# Mutating a minibinder against CbiX

The target is the bacterial cobalamin biosynthesis protein CbiX, possibly a single domain of it: MDVRRFLKGMDKNQNAAVLIVGHGSTVNPDSSAPTWIHAREIQGRKIFGDVRCAFWKEEPSLRDARFFFDDKTIRKVFVVPNFISEGYFTQAVIPRELELKGPVTTRANGQISNQWATTRL

The starting design is a 79-residue minibinder with four helices: MSRPPPTVVEHMLVIIALAAISDSEDSKEILREPLEMLREWREEGEGPRVVKAVKSVFGIEVEDLDELIEAVERLIERR

The predicted pose of the binder on its target:
């Protein structure tokens, strides 16, 4: 089976969004450019209803991202790190800044999933 | 390995989809651990749950988890 067949079927996920998160850098503002390029490519495929980026050390911040989807029809948000993430970032920083209560956080308008395979115990 | 919640399975499938779109050396490296997780789920009898999640996320019917595993293996091996 070809993964491209899978991608063709995903256009029904318009109620789902992806939040791509990165570390960012206060020293090198170009550090986030690959993340933005990736997000733009994913959004252009029209698989998800929305695709956004947020960063720990750059704007828009992880704390800003708490509010990205409040006024949309998005029912499910998948938080995805943009590189091989270290445990502190995925286990402490991301949940803290996004105010998550576990691998799945329930809000009035839907769910936020923060489960990254490389950080499972 | 404890039984994964449905949202965990869906999340991993989203990661696979994102890596497939990027099709870069970095995205192929990202797929190694998801592939290992799929293989573990097959060994633990979680295939039916993953197949259900495939329909939910990808919108297609697959016969079993092996179809997804083979697709991911081919994606990693493409140059």
């Amino acid at each position: 089976m070809d993964v491209r067949r899978f991608l063709k079927g995903m256009d029904k996920n318009q109620n789902a969004a992806v939040l791509i998160v990165g570390h960012g850098s206060t020293v090198n503002p170009d550090s986030s450019a690959p993340t933005w390029i990736h997000a733009r490519e994913i959004q252009g495929r029209k698989i998800f209803g929305d695709v956004r980026c947020a960063f720990w050390k750059e704007e828009p911040s992880l704390r800003d991202a708490r509010f990205f989807f409040d006024d949309k029809t998005i029912r499910k948000v998948f938080v995805v790190p943009n590189f091989i993430s270290e445990g502190y970032f995925t286990q402490a920083v991301i949940p803290r800044e996004l105010e998550l209560k576990g691998p799945v956080t329930t809000r009035a308008n839907g769910q936020i999933s923060n489960q990254w395979a490389t950080t499972r115990l | 390995m404890s039984r994964p919640p449905p949202t965990v399975v869906e999340h991993m499938l989203v990661i696979i989809a994102l890596a497939a779109i990027s099709d870069s050396e970095d995205s192929k490296e990202i797929l190694r651990e998801p592939l290992e997780m799929l293989r573990e789920w097959r060994e633990e009898g979680e295939g039916p749950r993953v197949v259900k999640a495939v329909k939910s996320v990808f919108g297609i019917e697959v016969e079993d988890l092996d179809e997804l595993i083979e697709a991911v293996e081919r994606l990693i091996e493409r140059r």

The site is largely hydrophobic. Binder helix 1 lies across the target's strand residues F78 and V80 and reaches I42 and R45 on a target helix. Binder helices 3 and 4, with the loop between them, gather around the target's N-terminal M1, V3, F6 and M10. Every complex described here is a computed model, and every outcome is a prediction rather than a measurement.

1. The mutant combining M1Q at the N terminus, V14L in helix 1 and V57Q in helix 3 ranks lower than the starting design, which remains the running best. Binder M1 has no stable partner, whereas V14 rests against target F48 and F78, and V57 makes a backbone hydrogen bond to target N13. The mutant cannot be placed reliably on the target. Leucine may crowd the aromatic rings, but no mutation can be singled out.

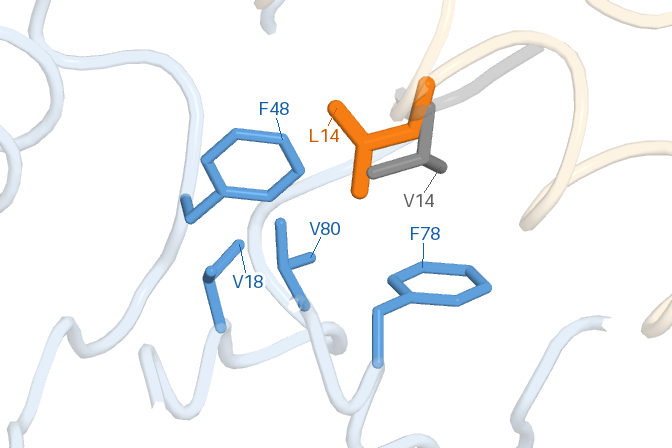
V14L near target F48 and F78, with the old side chain in gray, the new one in orange and target residues in blue. Dashes in these pictures mark polar contacts in a single prediction; some don't hold up in repeat predictions, and the text doesn't count them.

2. L18E, V57T and R74Q together underperform in silico and are dropped. In helix 1, L18 lies against target I42 and V80, while R74 in helix 4 hydrogen-bonds to the backbone of target M1. No dependable model of the new contacts emerges. Burying glutamate among hydrocarbon side chains is a plausible cost, though the other mutations may contribute.

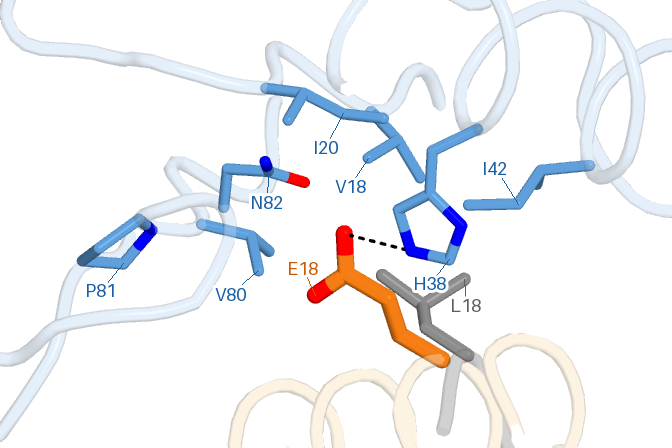
L18E among target I20, H38, I42 and V80.

3. With V57L and R78L, the design ranks higher and becomes the running best. R78, in helix 4, sits close to target R4, and leucine removes that pairing of positive charges without making a steady contact itself. L57 only grazes target N13, but neighboring F58 gains a backbone hydrogen bond with target D11 and packing against target I47. Charge relief, better seating of helix 3 or both could outweigh the loss of binder R74's hydrogen bond.

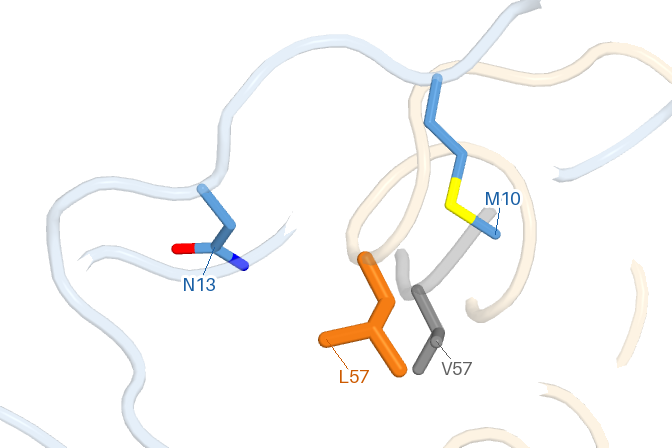
V57L beside target M10 and N13.

4. Pairing E10P with L18F in helix 1 gives a mutant that ranks far lower, and neither is kept. E10 forms a salt bridge with target K76 and leans on target F78, while L18 nestles among target I42, F48 and V80. The mutant's placement is uncertain. Proline removes the charge and may distort the helix, and phenylalanine may fit poorly in leucine's space.

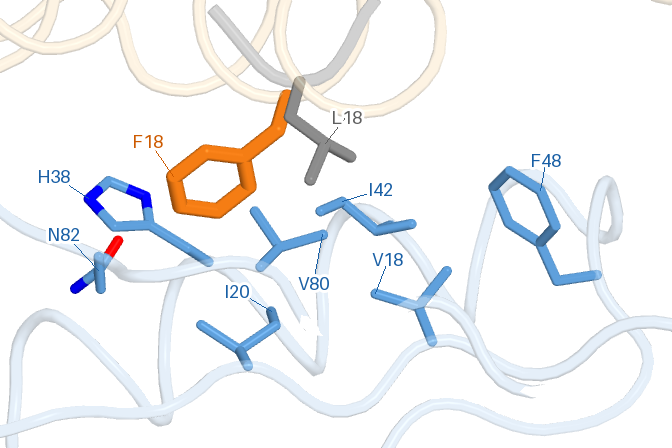
L18F among target I42, F48 and V80.

5. I21L, alone in helix 1, ranks lower, so isoleucine stays. Leucine retains contact with target I42 and R45 but lets go of target L7 and E41. Binder F58 also loses its recently gained contacts. Since these side chains are equal in size, the result suggests that leucine's shape seats this particular design less well.

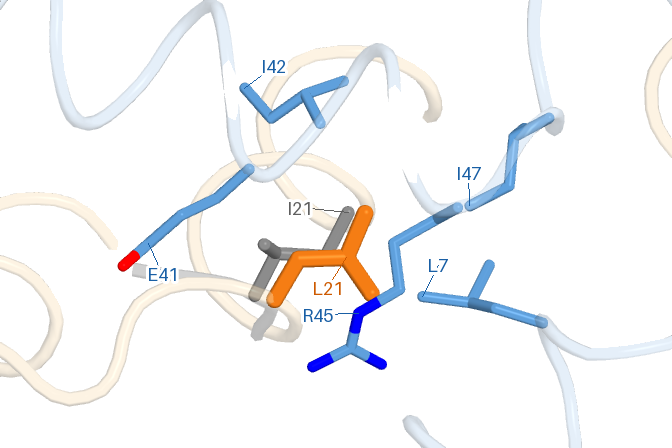
I21L with target L7, E41, I42 and R45.

6. The helix 1 mutations V14S and I21V underperform by a wide margin in silico and are discarded. No trustworthy pose is available. Serine puts a hydroxyl where valine covers target F48 and F78, and V21 offers less surface toward target L7 and I42, so reduced hydrophobic burial is a reasonable guess.

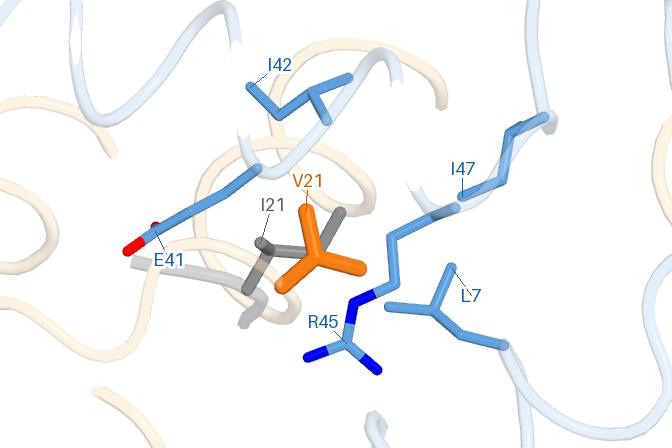
I21V with target L7, I42 and R45.

7. A mutant carrying S24Q and D26G in the loop after helix 1, plus A71I in helix 4, outperforms the running best in silico and replaces it. Neither original loop residue has a lasting contact. Q24 now reaches target H38 and hydrogen-bonds to the backbone of target P34, while G26 skims target F83 and I84. Nearby, binder S22 engages target H38 and E41. I71 keeps target M1 and trades target V3 for F6. Either region could account for the gain.

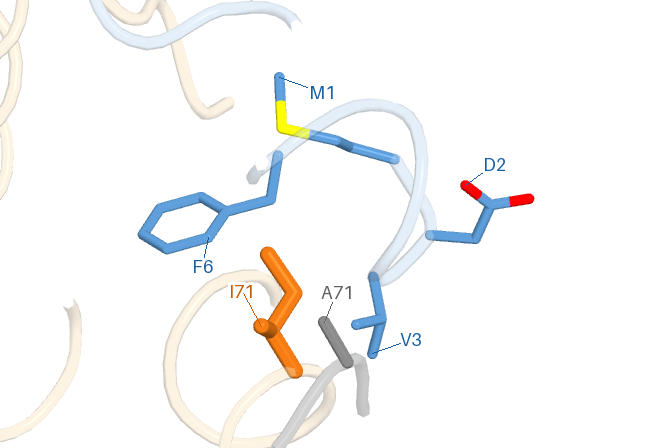
A71I near target M1, V3 and F6.

8. A19T and A20V, adjacent in helix 1, rank lower and are left behind. T19 touches target F83 as alanine does, and V20 adds target F6 to the existing contact with target L7. These contacts do not explain the decline, and they show that touching more of the target need not improve a design.

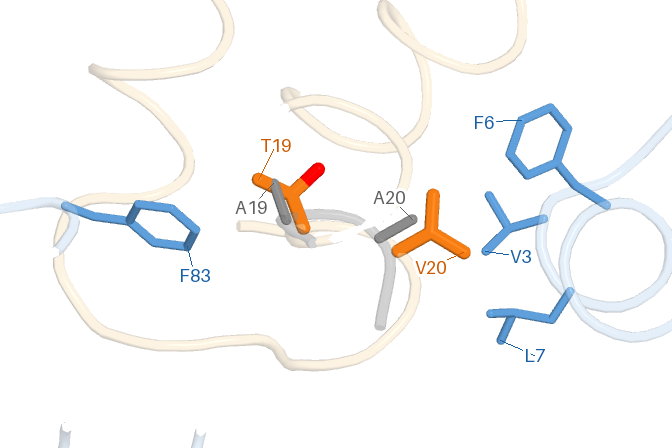
A20V and A19T with target F6, L7 and F83.

9. H11N in helix 1 ranks about level with the running best and is not adopted. Like histidine, asparagine lies against target F78 and A117 through T119 and hydrogen-bonds to the backbone of target V79. It adds bonds to the target backbone at A117 and T119, which perhaps only repay the cost of taking its amide out of water.

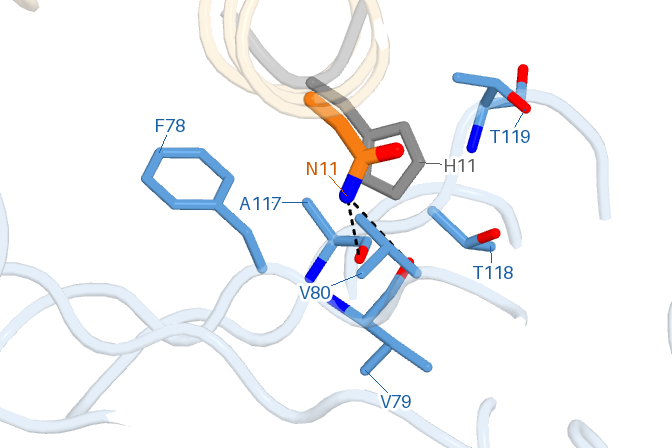
H11N beside target F78, V79, A117 and T119.

10. Combining H11N and M12Y in helix 1 with S27A and P34K in helix 2 ranks higher, and all four carry forward. N11 bonds to the backbone of target V79 and A117. Y12 settles on target T119, where methionine only brushes target R120. A27 keeps serine's contact with target F83, and K34, unlike proline, reaches target L121. Because H11N alone is neutral, the gain probably depends on at least one of its companions.

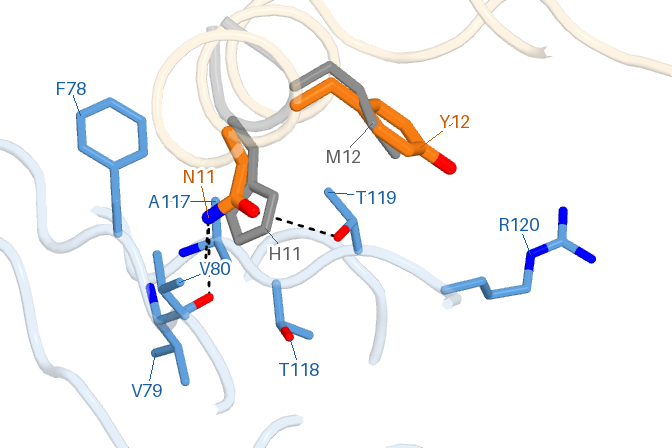
H11N and M12Y near target V79, A117, T119 and R120.

11. L18Y in helix 1, with E67L and L68N in helix 4, ranks far lower and is rejected. In the running best, L18 contacts target I42 and V80, E67 bonds to the backbone of target M1, and L68 covers target F6. The mutant finds no convincing position. A bulky, hydroxyl-bearing ring at 18 or a polar amide at 68 could each spoil hydrophobic packing.

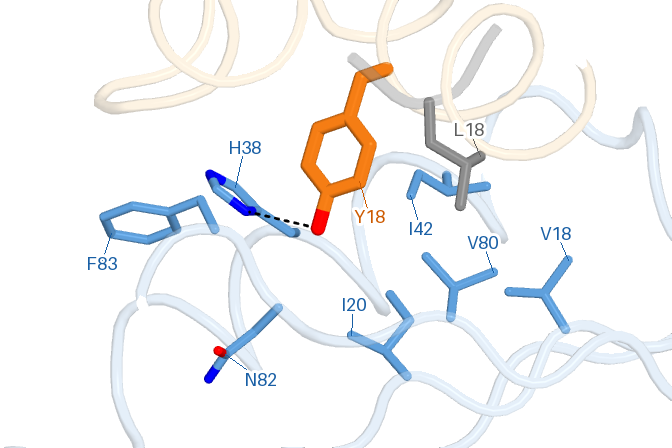
L18Y among target I20, H38, I42 and V80.

12. The mutant with I21V, E25Y, L57Y and I60T underperforms heavily in silico, leaving the running best unchanged. V21 exchanges target I42 for L7, and Y25 in the loop rests on target I84. Y57 loses the contact that leucine by now makes with target F78. In the loop after helix 3, T60 bonds to the backbone of target F6 but gives up target G9 and M10. Binder F58 loses contacts too, so this region may be loosening.

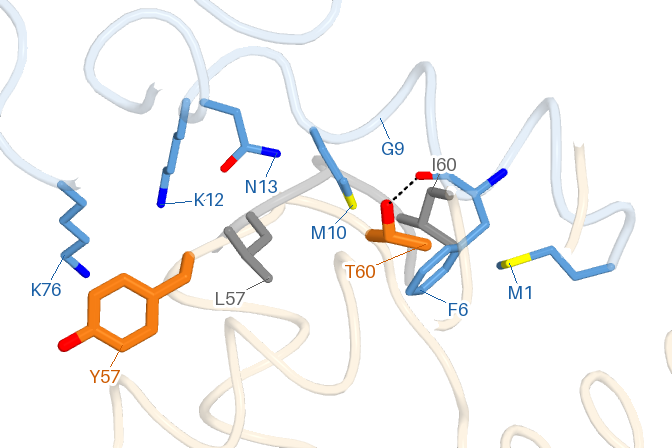
I60T and L57Y with target F6, M10, N13 and K76.

13. I15Y in helix 1, S22V in the following loop and F58M in helix 3 rank far lower and are not retained. Y15 extends beyond target V80 to P81 and F83, and V22 keeps serine's partners. M58 shifts toward target F6 and G9, abandoning target I47, F48 and the backbone bond with D11. Losing the aromatic anchor may be the cost, although tyrosine's bulk could also be responsible.

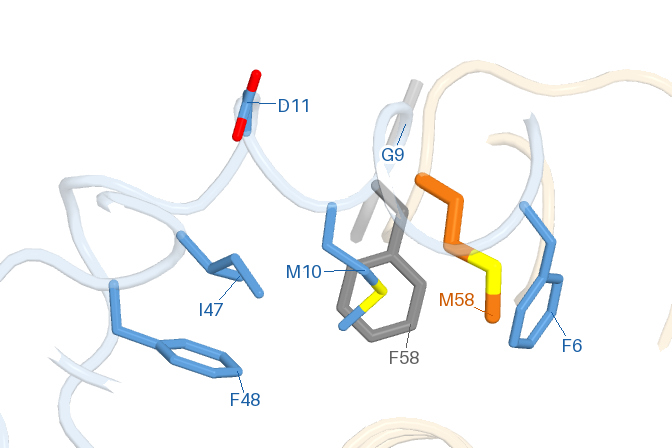
F58M near target M10, D11, I47 and F48.

14. T7E, early in helix 1, outperforms the running best in silico and takes its place. Both side chains hydrogen-bond to target Q115, but glutamate lies along target V104 and Q115, whereas threonine touches target A117. Its greater length plausibly lets it cover these strand residues while keeping a polar partner.

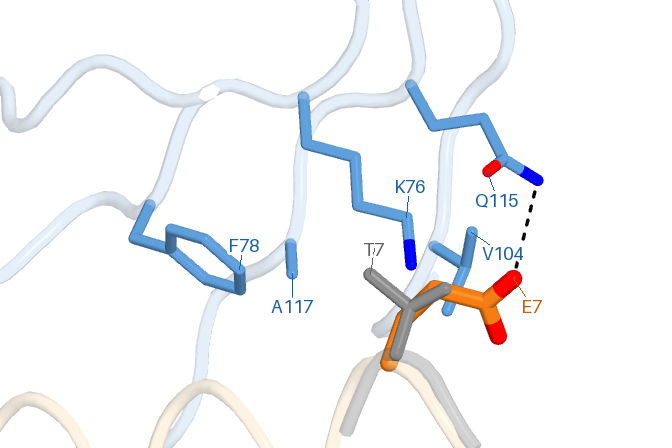
T7E beside target V104, Q115 and A117.

15. On its own, E10V in helix 1 ranks far lower, so glutamate remains. Valine cannot form the salt bridge to target K76, and the mutant has no reliable bound arrangement. The charge pair is probably important, though valine is also a poorer helix former and may cover target F78 less well.

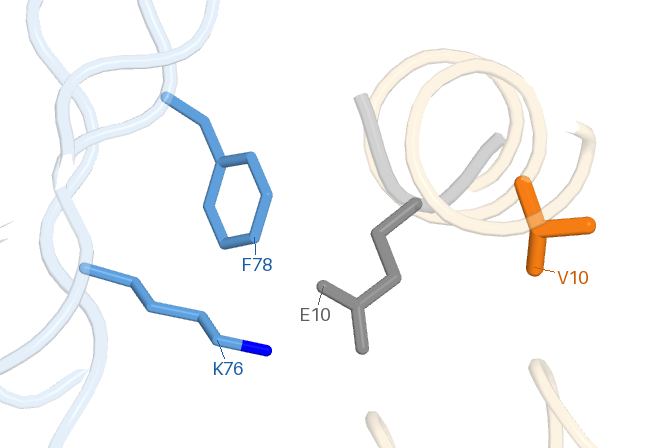
E10V laid onto the earlier design's pose, with target K76 and F78.

16. The single mutation L57A in helix 3 underperforms sharply in silico and is set aside. Leucine packs against target F78 and makes a backbone hydrogen bond to target N13, whereas alanine hardly reaches N13. Binder E7 also loses target Q115, and N11 loses packing on target A117. This suggests that leucine helps position the binder well beyond its own neighborhood.

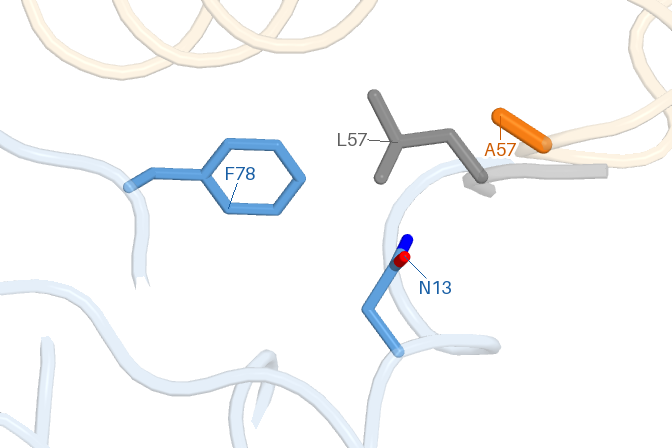
L57A with target N13 and F78.

17. E10W and N11M in helix 1 rank far lower, and the running best stands. Both new side chains still pack against target F78, but the salt bridge to target K76 and the bonds to the target backbone at V79 and A117 disappear. Binder E7 also parts from target Q115. Hydrophobic bulk appears to be a poor substitute for these polar interactions.

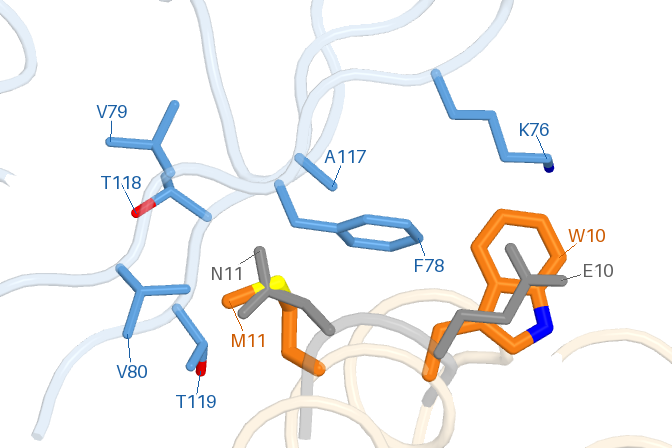
N11M and E10W near target K76, F78, V79 and A117.

18. I21L, tried again on the current design, ranks higher and is kept. Here isoleucine touches target I42 and R45, and leucine adds target L7 and a backbone hydrogen bond to R45. Binder L18 gains target I20, and Y12 bonds to target T119. In mutant 5 the same mutation loses the L7 contact, so the intervening mutations seem to have changed which shape fits.

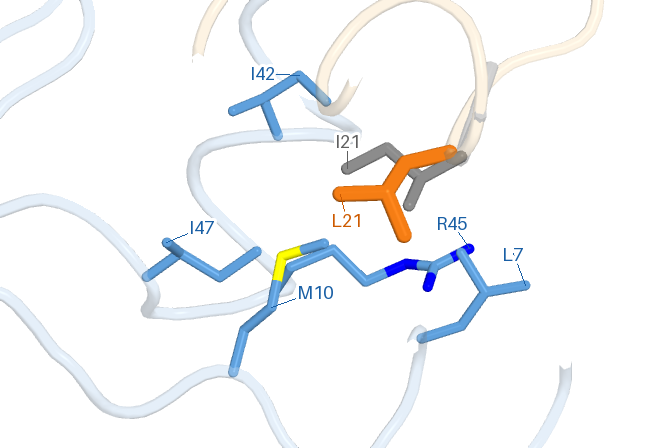
I21L among target L7, M10, I42 and R45.

Mutant 18 is the best design overall. It carries T7E, H11N, M12Y, I21L, S24Q, D26G, S27A, P34K, V57L, A71I and R78L, ranks far higher than the start, and has a confidently predicted interface.

Its sequence is: MSRPPPEVVENYLVIIALAALSDQEGAKEILREKLEMLREWREEGEGPRVVKAVKSLFGIEVEDLDELIEIVERLIELR

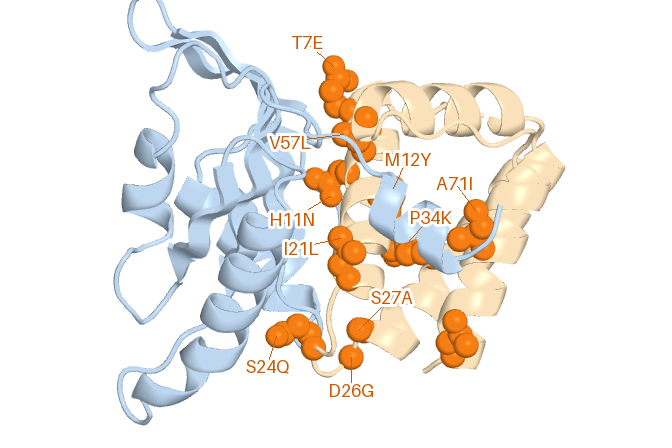
The whole final complex, with the target in pale blue, the binder in pale orange and side chains that differ from the start as orange spheres.

The predictions favor a binder with a closely fitted hydrophobic center and specific polar contacts at its edges. The clearest evidence, from single mutations, supports glutamate at binder position 10 opposite target K76, leucine at 57 against target F78, and glutamate at 7 along target V104 and Q115. Position 11 accepts histidine or asparagine, both of which hydrogen-bond to the target backbone. Position 21 suits leucine or isoleucine against target I42 and R45, with the preference depending on the rest of the design.

Combined mutations point more tentatively to medium aliphatic side chains at binder positions 14, 15 and 18, over target I42, F48, F78 and V80. They also support phenylalanine at 58 beside target M10, I47 and F48, hydrophobic residues at 60, 68 and 71 around target F6, and a hydrogen-bonding glutamine at 24 near target P34.

The models argue against replacing binder E10 with a hydrophobic residue or trimming L57 to alanine. With less certainty, they disfavor charged, polar or oversized side chains in the hydrophobic center, and a positive charge beside target R4.